User: The target is the polyketide cyclase / dehydrase and lipid transport protein from Dermatophilus congolensis.

Target sequence: MPVTTFTETMRGQGFDLCHLRVRLDHPENHDQGFTGTIESGKATGPGFSGPVTGGDVTILAREDNTRVMRYRLDIADPNGPVELHGVKTLRATRRLLPNPLRVWKSTTTITLEATRNGTRISTGTARVHVSDLLPQLCSLHGAVPRFILGFLTRVIR

Starting minibinder: MSEAEELIEELEELIEELRSEDTDDPVRRELKISAVESIIEIIKASGGDLTPKTKVDIFFALFKPMSLYYSD

Here is the predicted structure of the unmutated complex.
Amino acid sequence: MPVTTFTETMRGQGFDLCHLRVRLDHPENHDQGFTGTIESGKATGPGFSGPVTGGDVTILAREDNTRVMRYRLDIADPNGPVELHGVKTLRATRRLLPNPLRVWKSTTTITLEATRNGTRISTGTARVHVSDLLPQLCSLHGAVPRFILGFLTRVIR
Amino acid sequence: MSEAEELIEELEELIEELRSEDTDDPVRRELKISAVESIIEIIKASGGDLTPKTKVDIFFALFKPMSLYYSD
């Protein structure tokens, strides 16, 4: 199975998810999306701060007429382990948005929820900012041509 | 065959697949085809090297098909 790796940084509303090391597998069934793990990074947000010790990711999985992105991060905070969940749902639309920057902001904003011991400690949103995008793209390694093809296929089918 | 040449071949196959689709929304089909064609042109213009600049150009070209979606 092809493998692609990259690092990703997302910020917003007091959340700073810095240098998340992402490892993706490319399932042949495009409805499954790209699936993988979060191997390392640092996460800070309202009520927590610490290294990312693990996690899971799914990118562009199909759920009915939507494509979904899901993150789950394990964070080692001094006051006890934190789990951070991120979700982005992309709905198919018959109306095409004319502004590419608005499309970028809409499709890169992820909703976050942090919990400790089953209790919600904070929520908010984050996104990839333009200043963090170039390092992310430069960090893309592995089966890059297959990743480009797979990404496009998942978006247009 | 280079990685870039293989990618272009697969992208051209994707265009053929899209053109053979029976759809009642030709505007959306043309948007999809145009997006794939844009990526092919970027790869060709780069001389077949997937340099950091070429990766950036491809990424921005992916905005066109992302217009098929929105998020609240």
């Amino acid at each position: 199975m092809p493998v692609t790796t990259f690092t990703e940084t997302m910020r917003g509303q007091g959340f700073d998810l810095c240098h998340l090391r992402v490892r993706l597998d490319h399932p042949e069934n495009h409805d499954q999306g790209f699936t993988g793990t979060i191997e390392s990074g640092k996460a800070t947000g309202p009520g927590f701060s610490g290294p990312v010790t693990g996690g899971d990711v799914t990118i562009l999985a199909r759920e009915d007429n939507t494509r979904v992105m899901r993150y789950r991060l394990d964070i080692a905070d001094p006051n006890g382990p934190v789990e951070l969940h991120g979700v982005k749902t992309l709905r198919a639309t018959r109306r095409l948005l004319p502004n590419p920057l608005r499309v970028w902001k809409s499709t890169t904003t992820i909703t976050l929820e942090a919990t400790r011991n089953g209790t919600r400690i904070s929520t908010g949103t984050a996104r990839v900012h333009v200043s963090d995008l170039l390092p992310q793209l430069c960090s893309l390694h592995g089966a890059v041509p297959r990743f480009i093809l797979g990404f496009l296929t998942r978006v247009i089918r | 065959m280079s990685e870039a040449e293989e990618l272009i071949e697969e992208l051209e196959e994707l265009i053929e697949e899209l053109r053979s689709e029976d759809t009642d929304d030709p505007v959306r089909r043309e948007l999809k085809i145009s997006a794939v064609e844009s990526i092919i042109e970027i790869i060709k213009a780069s001389g077949g090297d997937l340099t950091p600049k070429t990766k950036v150009d491809i990424f921005f070209a992916l905005f066109k098909p992302m217009s098929l979606y929105y998020s609240d």

Nothing here is measured; all structures and outcomes are computed predictions.

What does swapping the binder's L to V at position 62 do?

Expert: It is predicted to diminish binding. L62, in the binder's third helix, rests against the target's F151 and L152. The shorter valine keeps only L152, which suggests that this hydrophobic patch needs leucine's reach. The starting design remains the template.

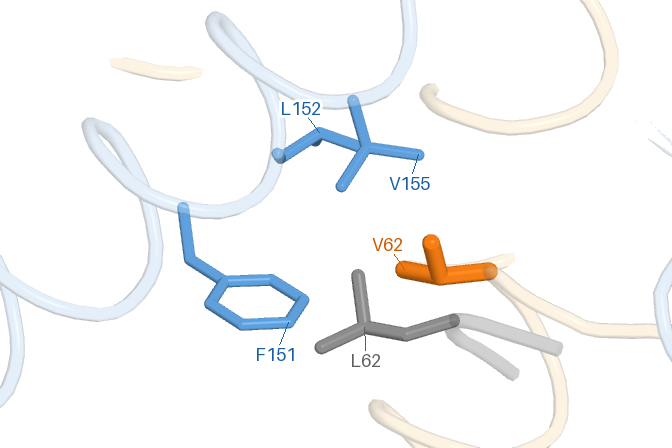
L to V at position 62, with the old side chain gray, the new one orange and target residues F151, L152 and V155 blue. Here and below, any dashes link polar atoms that lie close in one sampled model; the discussion ignores those that don't recur across predictions.

User: What about F to W at position 59?

Expert: This swap is expected to hurt. Tryptophan keeps this third-helix position against the target's L133 and L137 and adds F151, so the contacts alone don't explain the setback. The template keeps F59.

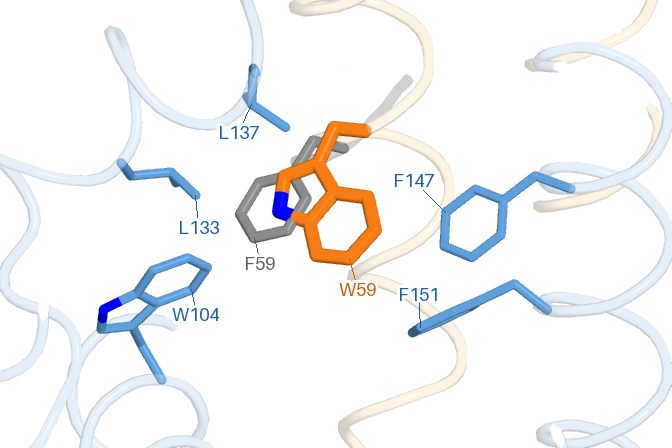
F to W at position 59, with target residues W104, L133, L137, F147 and F151.

User: And M to A at position 66 with S to D at position 71?

Expert: Together they are predicted to diminish binding sharply. In the template, third-helix M66 lies against the target's T107, F151 and V155, while S71 in the binder's tail hydrogen-bonds to target K88, T89 and S106. The mutant cannot be placed reliably. Alanine may leave a hydrophobic gap, but the two effects can't be separated, and neither swap is kept.

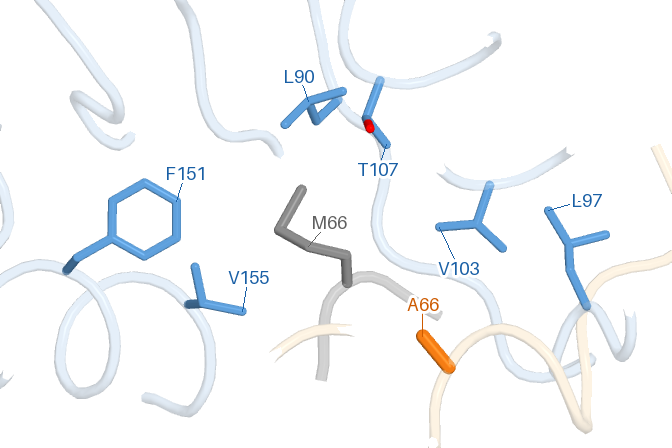
M to A at position 66, overlaid on the template's pose, with target residues including T107, F151 and V155.

User: How does L to I at position 14 fare?

Expert: It is expected to help, and this mutant becomes the template. L14 in the first helix sits against the target's L152 and I156, whereas isoleucine only grazes L149, T153, I156 and R157. Elsewhere, binder E10 gains a salt bridge to target R146, binder R28 bonds to the backbone of target R94, and binder P65 meets target I156 as binder L18 leaves it. The benefit may come from this resettling.

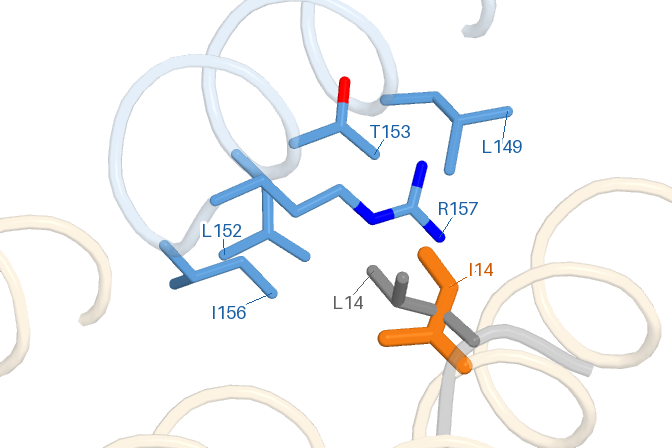
L to I at position 14, with target residues L149, L152, T153, I156 and R157.

User: What happens with L to M at position 11?

Expert: That is expected to hurt badly, so L11 stays. This first-helix leucine only brushes the target's L149 and L152, yet the mutant has no dependable binding position. Such light contacts don't account for the drop; perhaps leucine supports the binder's own fold.

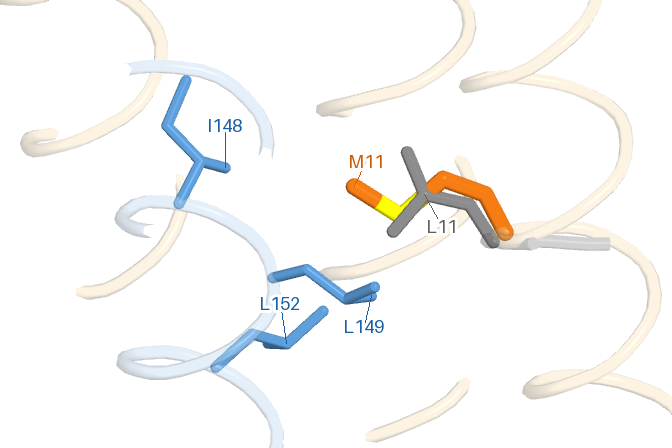
L to M at position 11, overlaid on the template's pose, with target residues I148, L149 and L152.

User: And L to V at position 68?

Expert: The swap is predicted to diminish binding greatly and is dropped. L68, near the end of the third helix, shares a backbone hydrogen bond with the target's T93. Valine could in principle make the same bond, but the mutant's placement is uncertain, leaving the cause unclear.

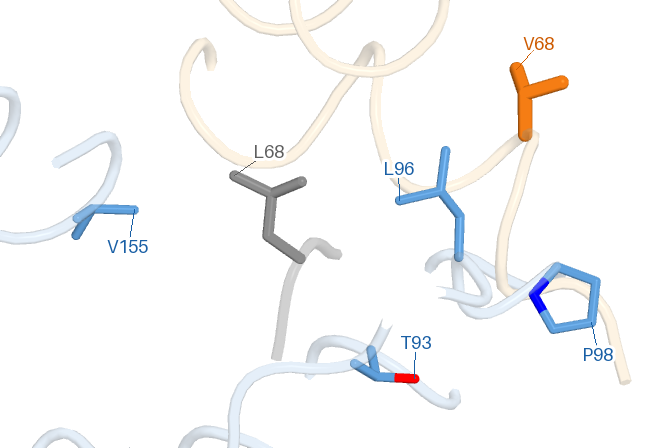
L to V at position 68, overlaid on the template's pose, with target residues T93, L96, P98 and V155.

User: What about V to F at position 27 with S to D at position 71?

Expert: The pair is expected to hurt. V27 in the second helix has no lasting target contact, and phenylalanine reaches the target's L96. Aspartate, however, gives up serine's hydrogen bonds to target K88 and S106 and merely skims R91. Binder Y70 gains a bond to target R102, while binder R28 loses its bond to target R94. The losses may outweigh the gains, though neither swap can be blamed alone. The template is unchanged.

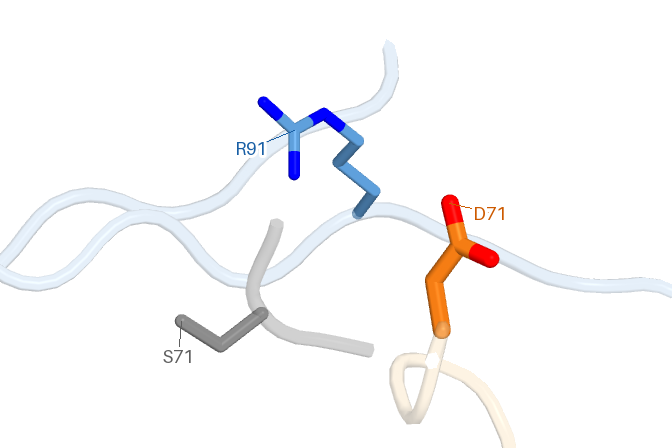
S to D at position 71, with the template overlaid on the mutant's pose beside target residue R91.

User: And P to L at position 65 with S to D at position 71?

Expert: This combination is predicted to boost binding, and both swaps enter the template. P65 in the third helix touches the target's V155 and I156; leucine lies against L152 and I156, which binder I14 now also contacts. Position 71 leaves target K88 and S106 for a salt bridge with R95, a backbone bond with R91, a hydrogen bond to T93 and contact with R102. Binder E10 loses its salt bridge to target R146.

Leucine generally suits a helix better than proline, and aspartate complements an arginine-rich surface. Since D71 makes no such network in the previous mutant, it may depend on L65, but neither swap is tested alone.

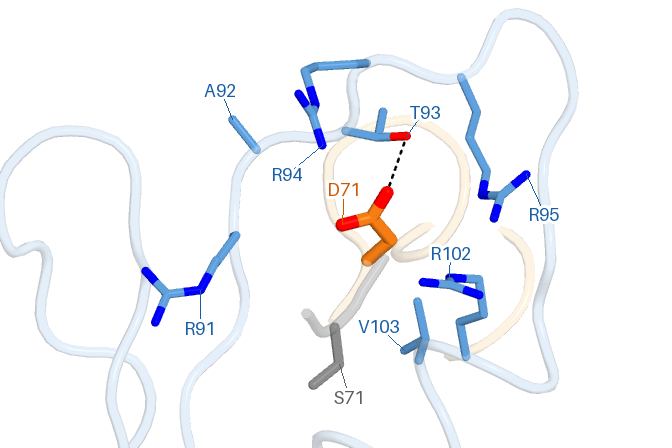
S to D at position 71, with the template overlaid on the mutant's pose and target residues including R91, T93, R95 and R102.

User: What does L to N at position 7 do?

Expert: It is expected to hurt severely. L7 in the first helix covers the target's P145, I148 and L149, while asparagine keeps only P145. Binder F59 also loses target I148 and F151. A polar amide seems poorly matched to this greasy surface, and L7 is retained.

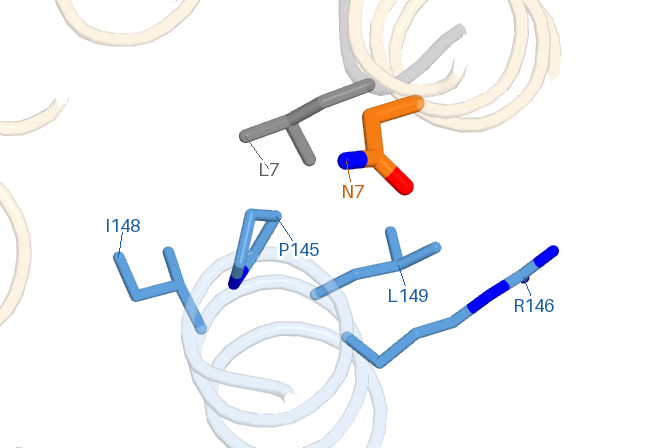
L to N at position 7, with target residues P145, R146, I148 and L149.

User: How about L to F at position 50?

Expert: Phenylalanine here is predicted to boost binding. From the loop before the third helix, L50 touches the target's V144 and P145. The larger ring keeps both and extends to I148, probably burying more hydrophobic surface. F50 joins the template.

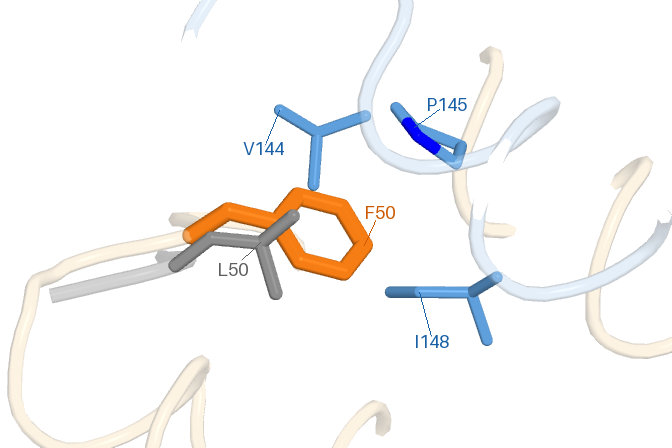
L to F at position 50, with target residues V144, P145 and I148.

User: And D to F at position 71?

Expert: This one is predicted to diminish binding. The ring settles against the target's L90, R102, V103 and S106, and the backbone bond to R91 survives, but the salt bridge to R95 disappears. Among these arginines, negative charge appears more useful than extra packing, so D71 stays.

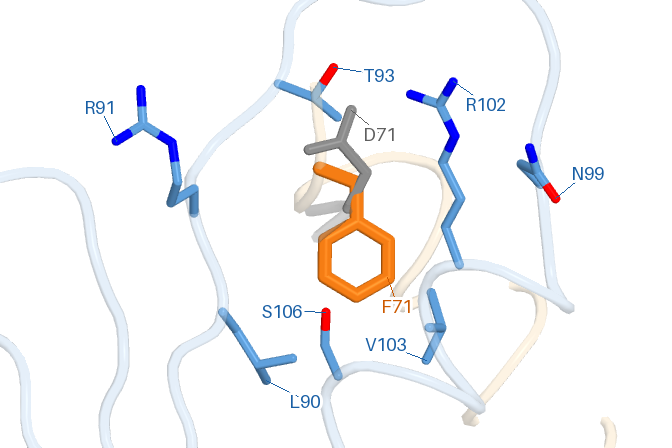
D to F at position 71, with target residues including L90, R91, R102, V103 and S106.

User: What comes of M to I at position 66?

Expert: It is expected to hurt a great deal. M66 stretches among the target's L90, V103, T107, F151 and V155, and isoleucine loses L90 and T107. Binder F59 also parts from target F151, and binder D72 loses its salt bridge to target R102. The pocket likely favors a long, flexible chain. The template keeps methionine.

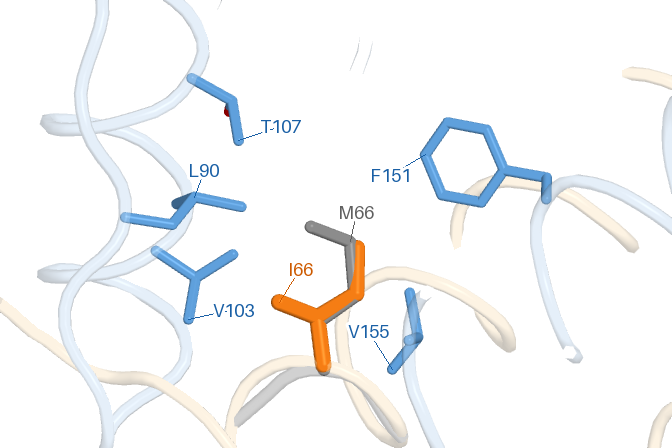
M to I at position 66, with target residues L90, V103, T107, F151 and V155.

User: What about L to R at position 65 with M to F at position 66?

Expert: These swaps are predicted to diminish binding steeply, and neither is carried forward. Arginine gives up leucine's hold on the target's L152 and I156 without finding a stable partner, and phenylalanine retains only V155 from methionine's pocket. Binder L11 and I14 also come away from target L152. A charge on a hydrophobic patch and a rigid ring in the pocket could each contribute.

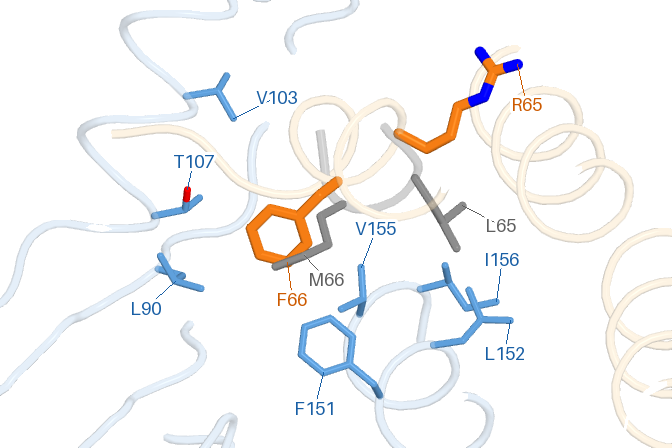
L to R at position 65 and M to F at position 66, with target residues including L90, T107, L152, V155 and I156.

User: And P to K at position 52?

Expert: Predicted binding is about the same. At the start of the third helix, proline and lysine both touch the target's C138, and the added charge finds no partner there. The template keeps P52.

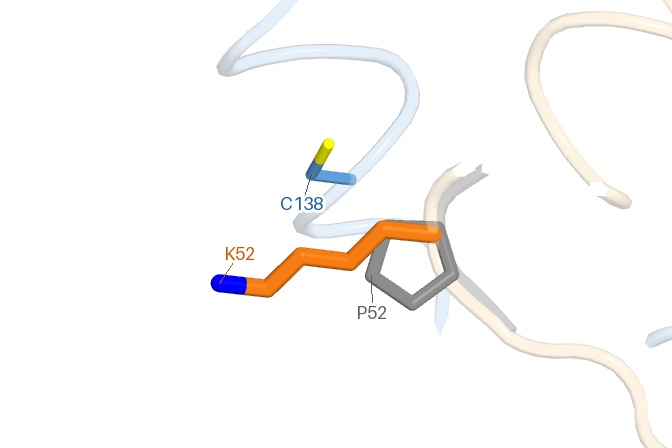
P to K at position 52, with target residue C138.

User: How does L to I at position 68 fare?

Expert: It is expected to make little difference, so L68 stays. Either side chain rests on the target's P98, which binder L31 also reaches in the mutant. Isoleucine branches like valine, so branching alone is unlikely to explain the earlier result here; both the side chain's size and the template differ.

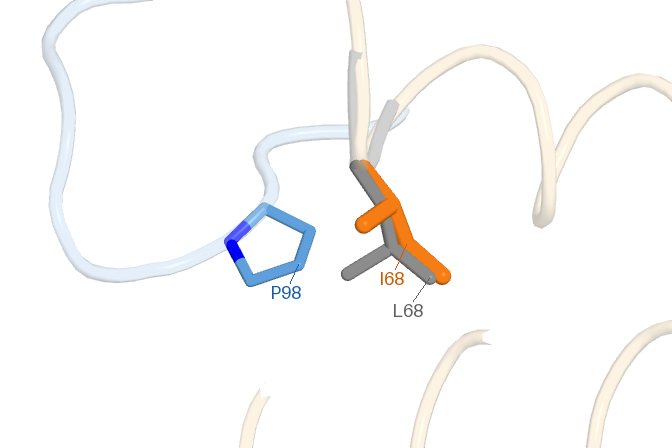
L to I at position 68, with target residue P98.

User: What about P to A at position 52?

Expert: Binding is predicted to be essentially unchanged, and the template stands. Alanine preserves proline's contact with the target's C138, as lysine does, which suggests a tolerant position.

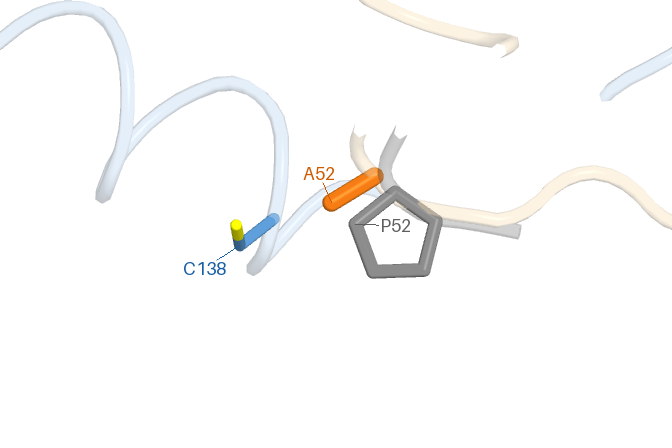
P to A at position 52, with target residue C138.

User: And L to D at position 11 with S to N at position 67?

Expert: This pair is expected to hurt heavily and is not kept. In the template, L11 leans on the target's L152, and third-helix S67 on the target's V103. No trustworthy arrangement emerges for the mutant. Burying a charge at the already sensitive position 11 is a plausible cause, but asparagine may contribute too.

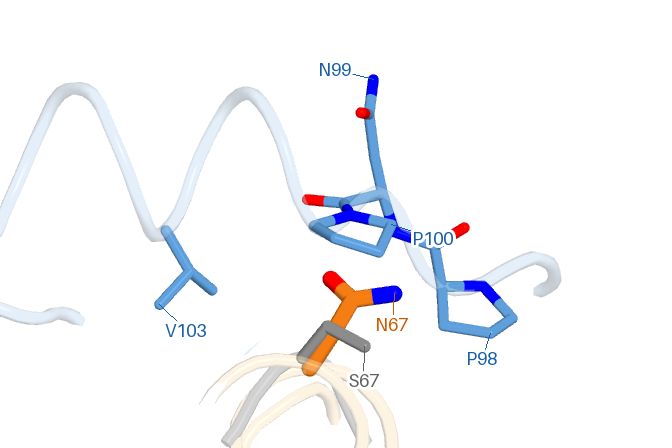
S to N at position 67, overlaid on the template's pose, with target residues P98, N99, P100 and V103.

User: Which design is best overall, and what does this target want from a binder?

Expert: The best carries L to I at position 14, L to F at position 50, P to L at position 65 and S to D at position 71. Together they are predicted to boost binding greatly over the start.

Final sequence: MSEAEELIEELEEIIEELRSEDTDDPVRRELKISAVESIIEIIKASGGDFTPKTKVDIFFALFKLMSLYYDD

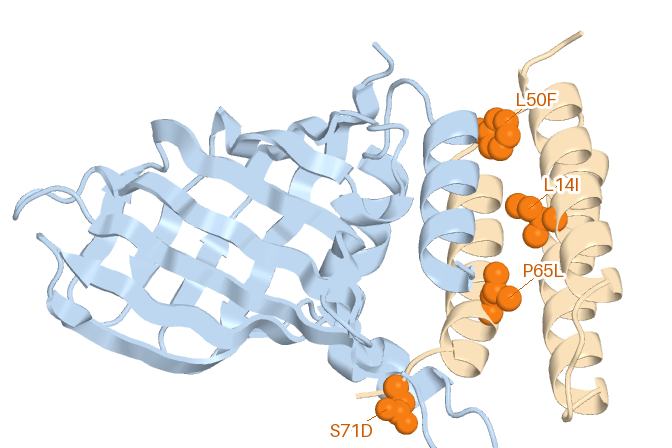
The final complex, with the target pale blue, the binder pale orange and side chains that differ from the start as orange spheres.

The predictions favor hydrophobic cover along the target's helix from V144 to I156. Binder L7, L11 and I14 supply it from the first helix, F50 from the loop, and F59, L62 and L65 from the third helix. Shape matters: an aromatic ring suits position 50, leucine's length suits 62, and flexible methionine at 66 reaches across to target L90 and T107.

Beside that helix, the predictions favor an acidic tail that also pairs with the target's backbone. Binder D71 and D72 form salt bridges with target R95 and R102, respectively, while binder Y70 fills the site around target L90 and V155 that binder Y69 holds at the start.

Position 52 tolerates lysine or alanine, and 68 accepts isoleucine in the final template, though valine fares poorly in an earlier one. The predictions argue against polar or charged residues on the hydrophobic face, most clearly at position 7, and against replacing L11 or M66. They also disfavor tryptophan at 59 and phenylalanine at 71, even though both add packing.